Engineer: The target is SWR1-complex protein 7 (SWC7) from Kluyveromyces lactis: MSTQNDSIALLLLQITLYHQQELAHADSSLSLDELLVEPIVDNTVVEKFTSHSMVQIYAPELAPLNIRSIKGLISDLFTNTNIQEPKNLITLANHYYSERLNYLQEEKIPELIQQMKDEYRKLAE

The starting antibody Fv, numbered sequentially along each chain, is: VH: EVQLVESGGGLVQPGGSLRLSCAASGFTFSSYNMNWVRQAPGKGLEWVSYINTDSDFIFYADSVKGRFTISRDNAKNSLSLQMNSLRDEDTAVYYCARDSTKVTGNIYEWYGMDVWGQGTTVTVSS VL: DIQMTQSPSSVSASVGDRVTITCRASQGIRSWLAWYQQKPGKAPKFLIYKASSLQSGVPSRFSGSGSGTDFTLTISSLQPEDFATYYCQQSQRWPYTFGGGTKVEIK

The two are predicted to dock like this:
Amino acid sequence: MSTQNDSIALLLLQITLYHQQELAHADSSLSLDELLVEPIVDNTVVEKFTSHSMVQIYAPELAPLNIRSIKGLISDLFTNTNIQEPKNLITLANHYYSERLNYLQEEKIPELIQQMKDEYRKLAE
Amino acid sequence: EVQLVESGGGLVQPGGSLRLSCAASGFTFSSYNMNWVRQAPGKGLEWVSYINTDSDFIFYADSVKGRFTISRDNAKNSLSLQMNSLRDEDTAVYYCARDSTKVTGNIYEWYGMDVWGQGTTVTVSS
Amino acid sequence: DIQMTQSPSSVSASVGDRVTITCRASQGIRSWLAWYQQKPGKAPKFLIYKASSLQSGVPSRFSGSGSGTDFTLTISSLQPEDFATYYCQQSQRWPYTFGGGTKVEIK
Repeated sequence: MSTQNDSIALLLLQITLYHQQELAHADSSLSLDELLVEPIVDNTVVEKFTSHSMVQIYAPELAPLNIRSIKGLISDLFTNTNIQEPKNLITLANHYYSERLNYLQEEKIPELIQQMKDEYRKLAE
Repeated sequence: EVQLVESGGGLVQPGGSLRLSCAASGFTFSSYNMNWVRQAPGKGLEWVSYINTDSDFIFYADSVKGRFTISRDNAKNSLSLQMNSLRDEDTAVYYCARDSTKVTGNIYEWYGMDVWGQGTTVTVSS
Repeated sequence: DIQMTQSPSSVSASVGDRVTITCRASQGIRSWLAWYQQKPGKAPKFLIYKASSLQSGVPSRFSGSGSGTDFTLTISSLQPEDFATYYCQQSQRWPYTFGGGTKVEIK
């Protein structure tokens, strides 16, 4: 499975999280603490996510998803992400950010270095 | 140098319309949320409207909601305020103001407005 | 909406005096309070954010304190260039609201 799924998960969580903060800032009846656990997913979240270049390029199968399907993806992230902290948009986003950093440090950078070495060796032949 | 320059103010009759513009320079305009703030003659400051970087969240003061429309063009580094159905109480100096909200640990910190233009004057008079 | 009550409405003071301006919010705003300085015919200038953090380029004689509902701006030693009107503004939620202003006059 591609580690791009962690980057896409992070994108969805961040778009959702930032929107909740705007909603709570605008409406005194909304509690940010509650929204962090049960976010409002509206067309703003859906359109921002599905039109994002990361989705268009790396997960184009997600671009035609409707609001119900995007809500399902967020629910799946809450259900299926295994973390020690209480689950909310912040702790989930931090988890996927850390997983992405670990991938870059442990796998992707070493792989790119090896590819450069192999290409250089090929040219020297 | 960071600058905001408003334009488009003038004299208008009640019920009329004006479009204000704000030209930004010296910073990455597309990275900042923006505000309009007004000040009636001899009075204090009144916040008018907010727009985020992508124009997908917009908020208005109740006194202007339904009559004013905030917009931005990130390619042209410009902020706009379309003002319709103008009233005597809309007479003010209108300031374009850069929002200084910062993100720390995925959380917004709402700091206020750190860069202001010099303002443009709108006079609504019969 | 969160109402901001600022006092006094004006103060006359001498160069070198300590000046204290207060601002009260009608409900808790944690530390999301800004202070602005405005000179006649000019735009407001951002002085203090997050109740007590000094904006870059602002002289150290300015300080802010408070949290919750009660906030204070202090000018420790008033200078002639400090003649201005000062506004507090809450940023806890929209609509952003300002205090009514405090005019500081040099005797």

Analyst: Every structure and change in binding described here is a prediction, not a measurement.

Engineer: VL Ser91 makes a backbone hydrogen bond to target His25. Would the antibody bind better or worse after VL S91Q?

Analyst: Far worse, by prediction, and no reliable bound structure emerges. Glutamine has the same backbone, so its longer side chain may not fit where the loop meets His25.

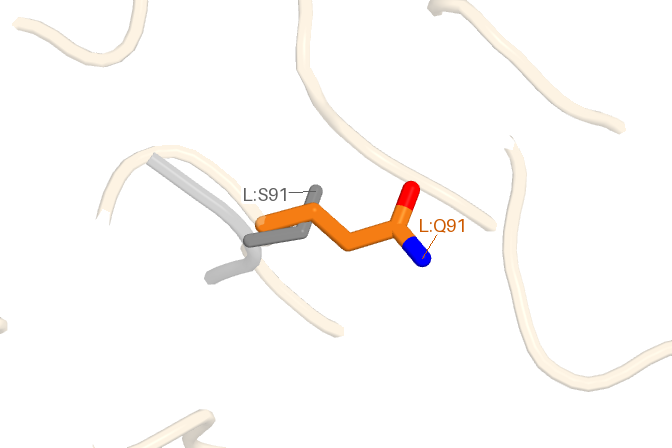
VL S91Q, with the old side chain gray and the new one orange; target residues, blue in close-ups, are too distant to be drawn here. Here and below, any dashes link polar atoms that lie close in one sampled model; only those that persist from model to model count as bonds in the text.

Engineer: VL Arg93 hydrogen-bonds to the backbone of target Ala24 and rests against His25 and Ser28. Assume VL R93L is introduced. Is binding predicted to drop?

Analyst: Yes, sharply, and the antibody's placement becomes uncertain. Leucine is shorter and cannot donate a side-chain hydrogen bond, which probably makes it a poor match for this polar patch.

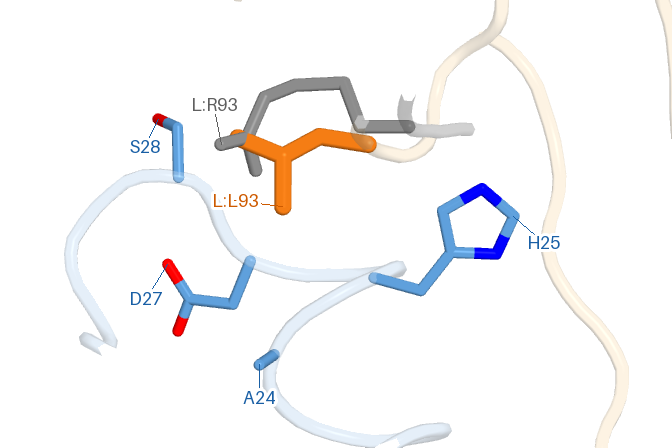
VL R93L with target Ala24, His25, Asp27 and Ser28.

Engineer: VH Trp110 lies against target His25. Which direction does binding move with VH W110Y?

Analyst: Steeply downward in the prediction, with no trustworthy complex to inspect. Tyrosine is still aromatic, so the breadth of tryptophan's double ring may be what supports His25.

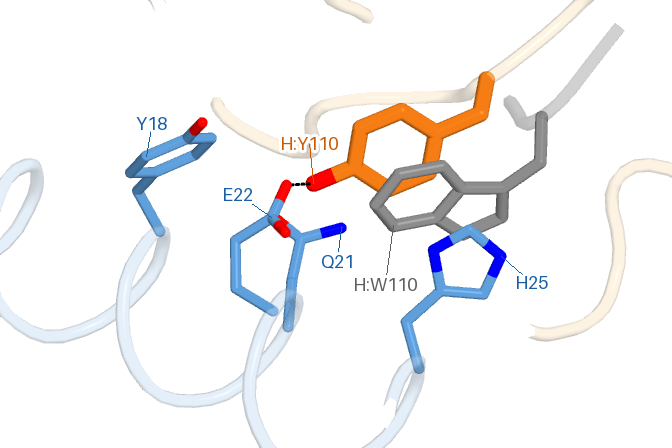
VH W110Y with target Tyr18, Gln21, Glu22 and His25.

Engineer: VH Asn106 hydrogen-bonds to target Gln14, Tyr18 and Asn94, touches Leu17, and makes a backbone hydrogen bond to Gln21. Could VH N106Q weaken the interaction?

Analyst: Unlikely; it is predicted to strengthen it, and this mutant becomes the baseline. Gln106 keeps only the bond to target Gln14 and now leans on Ala93. The extra methylene may let the amide sit more comfortably, but the contacts alone don't explain the gain.

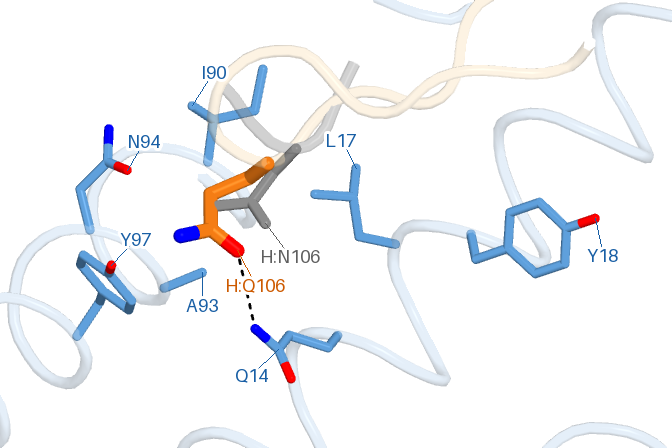
VH N106Q with target Gln14, Leu17, Tyr18, Ala93 and Asn94.

Engineer: In this baseline, VH Phe57 sits against target Glu22, Leu23 and Ala26. Would binding be better or worse after VH F57W?

Analyst: Neither; it is expected to be similar, so the baseline keeps phenylalanine. Trp57 covers target Tyr18, His19, Glu22 and Leu23, while VH Asn52 switches its hydrogen bond from target Glu22 to Tyr18. The larger ring seems to trade contacts for others of similar worth.

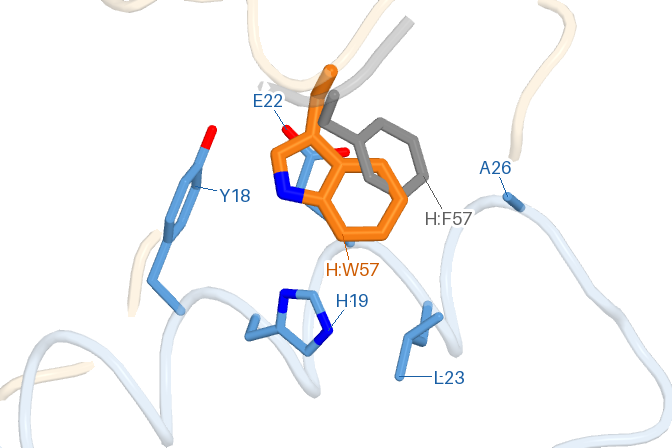
VH F57W with target Tyr18, His19, Glu22, Leu23 and Ala26.

Engineer: VH Asn33 only grazes target Tyr18, and VH Phe57 still meets target Glu22, Leu23 and Ala26. Assume VH N33W and F57D go in together. Is binding predicted to drop?

Analyst: Yes, heavily, and the model settles on no convincing complex. Aspartate would put a negative charge beside target Glu22, and tryptophan may crowd VH position 33. Either edit could be responsible.

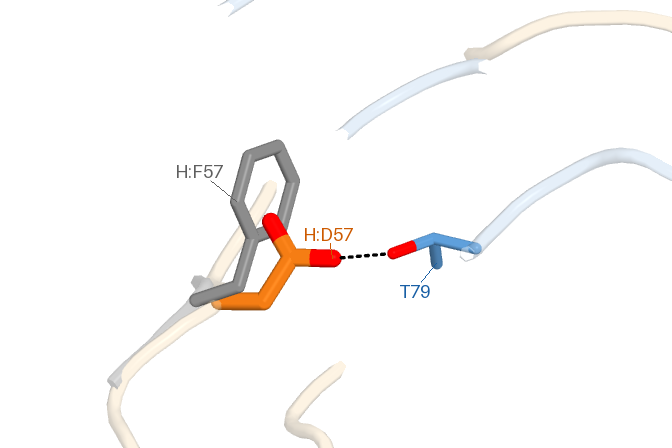
VH F57D with target Thr79, the old binder laid onto the new pose.

Engineer: VH Gln106 bonds to target Gln14 and touches Ala93. Which direction does binding move with VH Q106F?

Analyst: Downward, as modelled. Phe106 contacts target Leu10, Gln14, Leu17, Tyr18, Ala93, Asn94 and Tyr97, with a backbone hydrogen bond to Gln21. However, the bond to Gln14 goes, as does the salt bridge from VH Asp54 to target Lys48. Wider packing apparently fails to repay those polar losses.

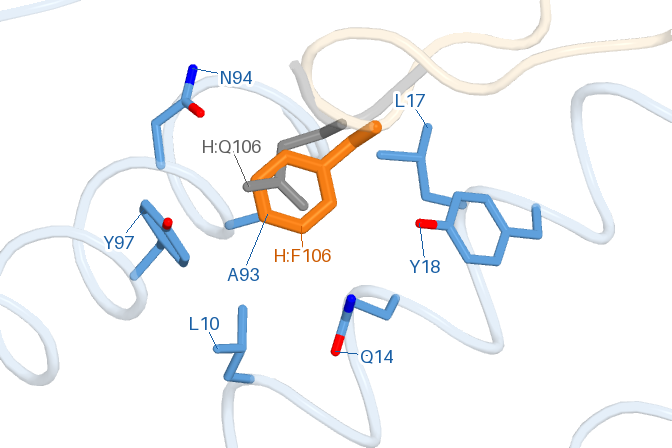
VH Q106F with target Leu10, Gln14, Leu17, Tyr18, Ala93, Asn94 and Tyr97.

Engineer: VH Phe57 touches target Glu22, Leu23 and Ala26, and VH Phe59 rests on that same alanine. Could VH F57Y with F59Y weaken the interaction?

Analyst: Unlikely; computed binding improves, and both edits join the baseline. Tyr57 hydrogen-bonds to target His19 and lies against Tyr18, His19, Glu22 and Thr44. Tyr59 stays on target Ala26 and bonds to Glu22. VL Trp94 also gains bonds to target Glu22 and His25, though VH Asn52 loses its bond to that glutamate. The hydroxyls plausibly satisfy polar neighbours while the rings preserve packing, but neither edit can be credited alone.

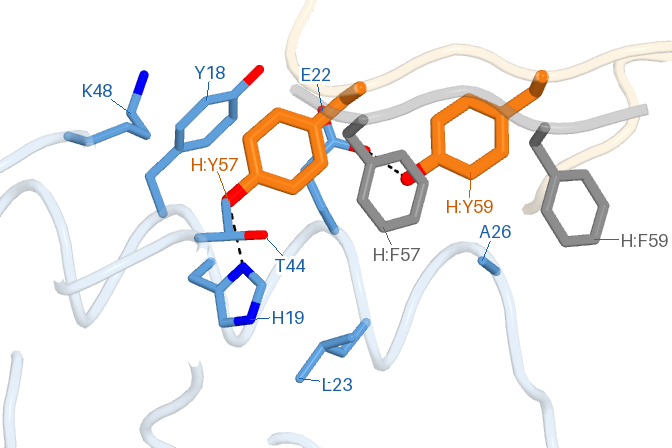
VH F57Y and F59Y with target Tyr18, His19, Glu22, Ala26 and Thr44.

Engineer: VH Tyr59 has those contacts with target Glu22 and Ala26, and VH Trp110 covers target Gln21, Glu22 and His25. VL Trp94 bonds to target Glu22 and His25 and presses on His25 and Ala26. Would binding be better or worse after VH Y59G, VH W110N and VL W94T?

Analyst: Much worse, according to the prediction, with no dependable binding geometry. Removing three rings at once probably dismantles the surface that cradles target Glu22, His25 and Ala26, though their separate costs are unknown.

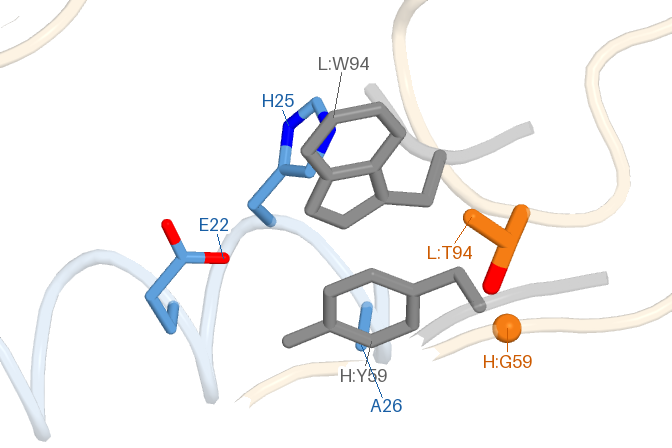
VL W94T and VH Y59G with target Glu22, His25 and Ala26.

Engineer: VH Asp56 touches target Lys48 and forms a salt bridge with it. VL Arg93 bonds to the backbone of target Ala24 and touches Ser28. Assume VH D56Q and VL R93H are introduced. Is binding predicted to drop?

Analyst: Yes, it is predicted to fall. Gln56 still touches target Lys48 but, being neutral, forms no salt bridge. His93 stays against target Ser28 and bonds to the backbone of His25 instead, while VL Trp94 loses its bond to target Glu22. The missing charge pair is a plausible cause, but either edit may contribute.

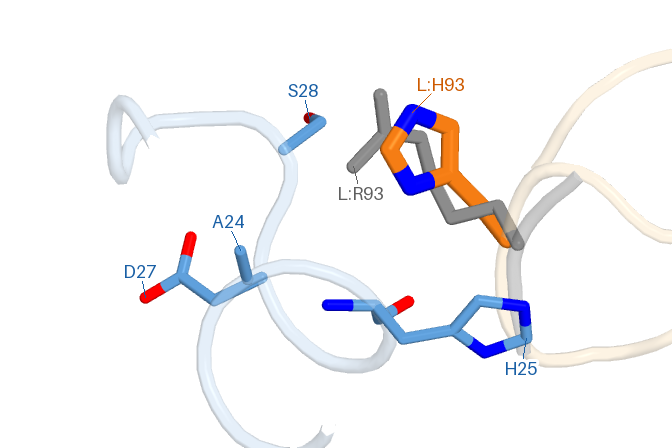
VL R93H with target Ala24, His25, Asp27 and Ser28.

Engineer: VH Ile107 nestles against target Leu17, Gln21 and Ile90. VL Gln92 makes a backbone hydrogen bond to target His25, and VL Trp94 engages target Glu22, His25 and Ala26. Which direction does binding move with VH I107L, VL Q92H and VL W94Y?

Analyst: Slightly upward in the prediction, so all three enter the baseline. Leu107 and His92 keep their predecessors' contacts. Tyr94 retains the bond to target Glu22, the backbone pairing with His25 and the packing on His25 and Ala26. Tryptophan's additional bond to His25 goes, as does the one from VH Tyr59 to target Glu22. These edits seem to preserve the fit, but the contacts don't show where the small gain arises.

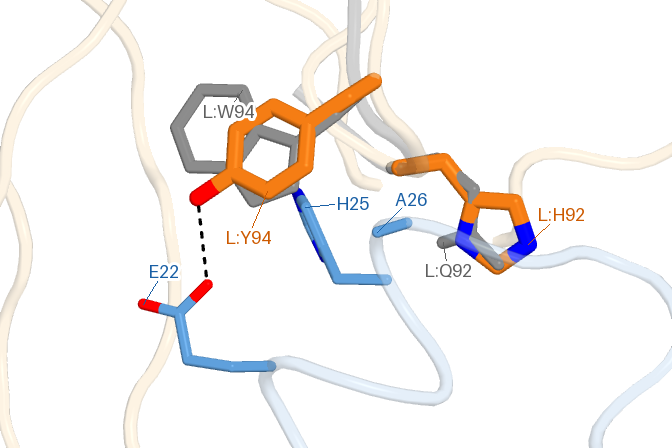
VL W94Y and Q92H with target Glu22, His25 and Ala26.

Engineer: VH Tyr57 lies against target Tyr18, His19, Glu22 and Thr44, with a hydrogen bond to His19. Could VH Y57R weaken the interaction?

Analyst: Yes, it is expected to weaken it greatly. Arg57 still bonds to target His19 and touches Glu22, but leaves Tyr18 and Thr44. A positive charge beside glutamate looks attractive, yet this spot appears to depend more on aromatic packing.

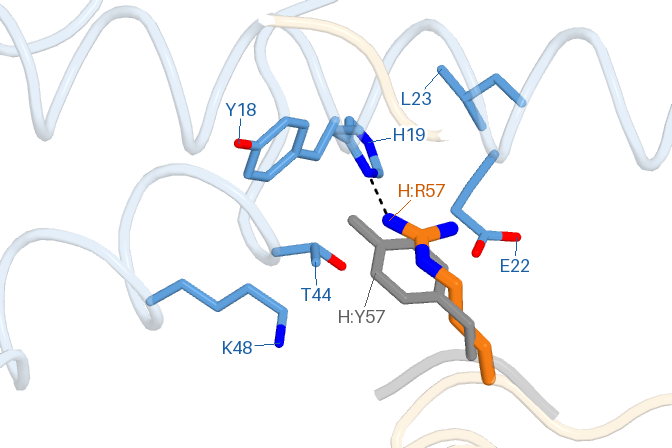
VH Y57R with target Tyr18, His19, Glu22, Leu23, Thr44 and Lys48.

Engineer: VH Gln106 meets target Gln14 and Ala93, while VL Tyr94 holds target Glu22, His25 and Ala26. Would binding be better or worse after VH Q106Y and VL Y94D?

Analyst: Far worse, as computed, and the complex is too uncertain to read contacts from. Aspartate removes a ring and may repel target Glu22, while tyrosine at VH 106 may share phenylalanine's drawbacks there. This mutant cannot separate the two.

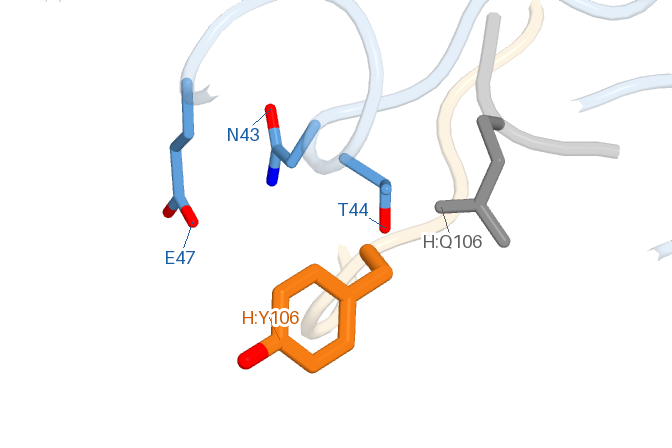
VH Q106Y with target Asn43, Thr44 and Glu47, the old binder laid onto the new pose.

Engineer: VH Tyr50 just brushes target Tyr18 and Glu22. VH Tyr57 covers target Tyr18, His19, Glu22 and Thr44, and VH Gln106 meets target Gln14 and Ala93. Assume VH Y50D, Y57F and Q106W are introduced. Is binding predicted to drop?

Analyst: Yes, by a wide margin, and no credible arrangement emerges. Aspartate may repel target Glu22, phenylalanine lacks the hydroxyl for target His19, and tryptophan may be too bulky at VH 106. Any combination could account for it.

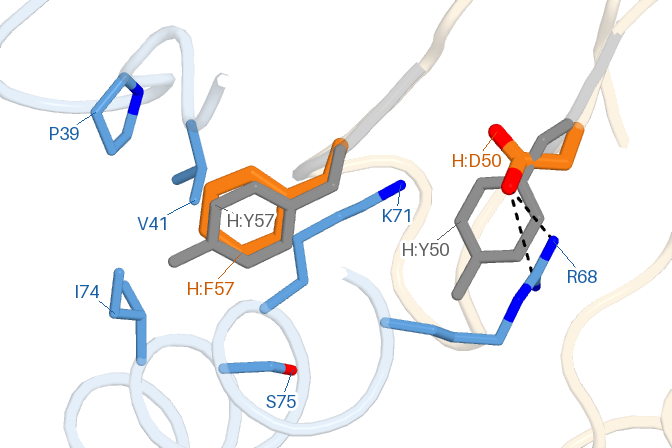
VH Y57F and Y50D with target Pro39, Val41, Arg68, Lys71, Ile74 and Ser75, the old binder laid onto the new pose.

Engineer: Which design ranks highest overall?

Analyst: The baseline carrying VH F57Y, F59Y, N106Q and I107L with VL Q92H and W94Y. It is predicted to bind far better than the start, and its interface is modelled with confidence. Its sequence is: VH: EVQLVESGGGLVQPGGSLRLSCAASGFTFSSYNMNWVRQAPGKGLEWVSYINTDSDYIYYADSVKGRFTISRDNAKNSLSLQMNSLRDEDTAVYYCARDSTKVTGQLYEWYGMDVWGQGTTVTVSS VL: DIQMTQSPSSVSASVGDRVTITCRASQGIRSWLAWYQQKPGKAPKFLIYKASSLQSGVPSRFSGSGSGTDFTLTISSLQPEDFATYYCQQSHRYPYTFGGGTKVEIK

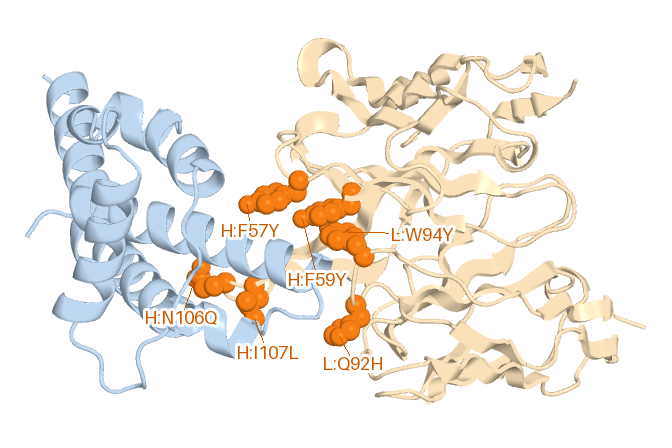
The final complex, with the target pale blue, the binder pale orange and side chains that differ from the start as orange spheres.

Engineer: What does this target want from a binder?

Analyst: The predictions favor aromatic rings along the target helix from Tyr18 to Ala26. That means tryptophan at VH 110, tyrosines as a pair at VH 57 and 59, and tyrosine or tryptophan at VL 94, alongside the unvaried VH Tyr108. Target His25 is held by backbone hydrogen bonds from VL 91, 92 and 94, in a loop that does best with small serine at 91 and arginine at 93.

They also favor glutamine at VH 106 to reach target Gln14, and leucine or isoleucine at VH 107 against target Leu17 and Ile90. VH Asp54 and Asp56 pair with target Lys48 and seem worth keeping, though neither is varied alone.

They disfavor stripping the central rings, arginine at VH 57, and an aromatic at VH 106, even one that touches more of the target. New negative charge near target Glu22 also looks risky, although that evidence comes only from mutants with several edits.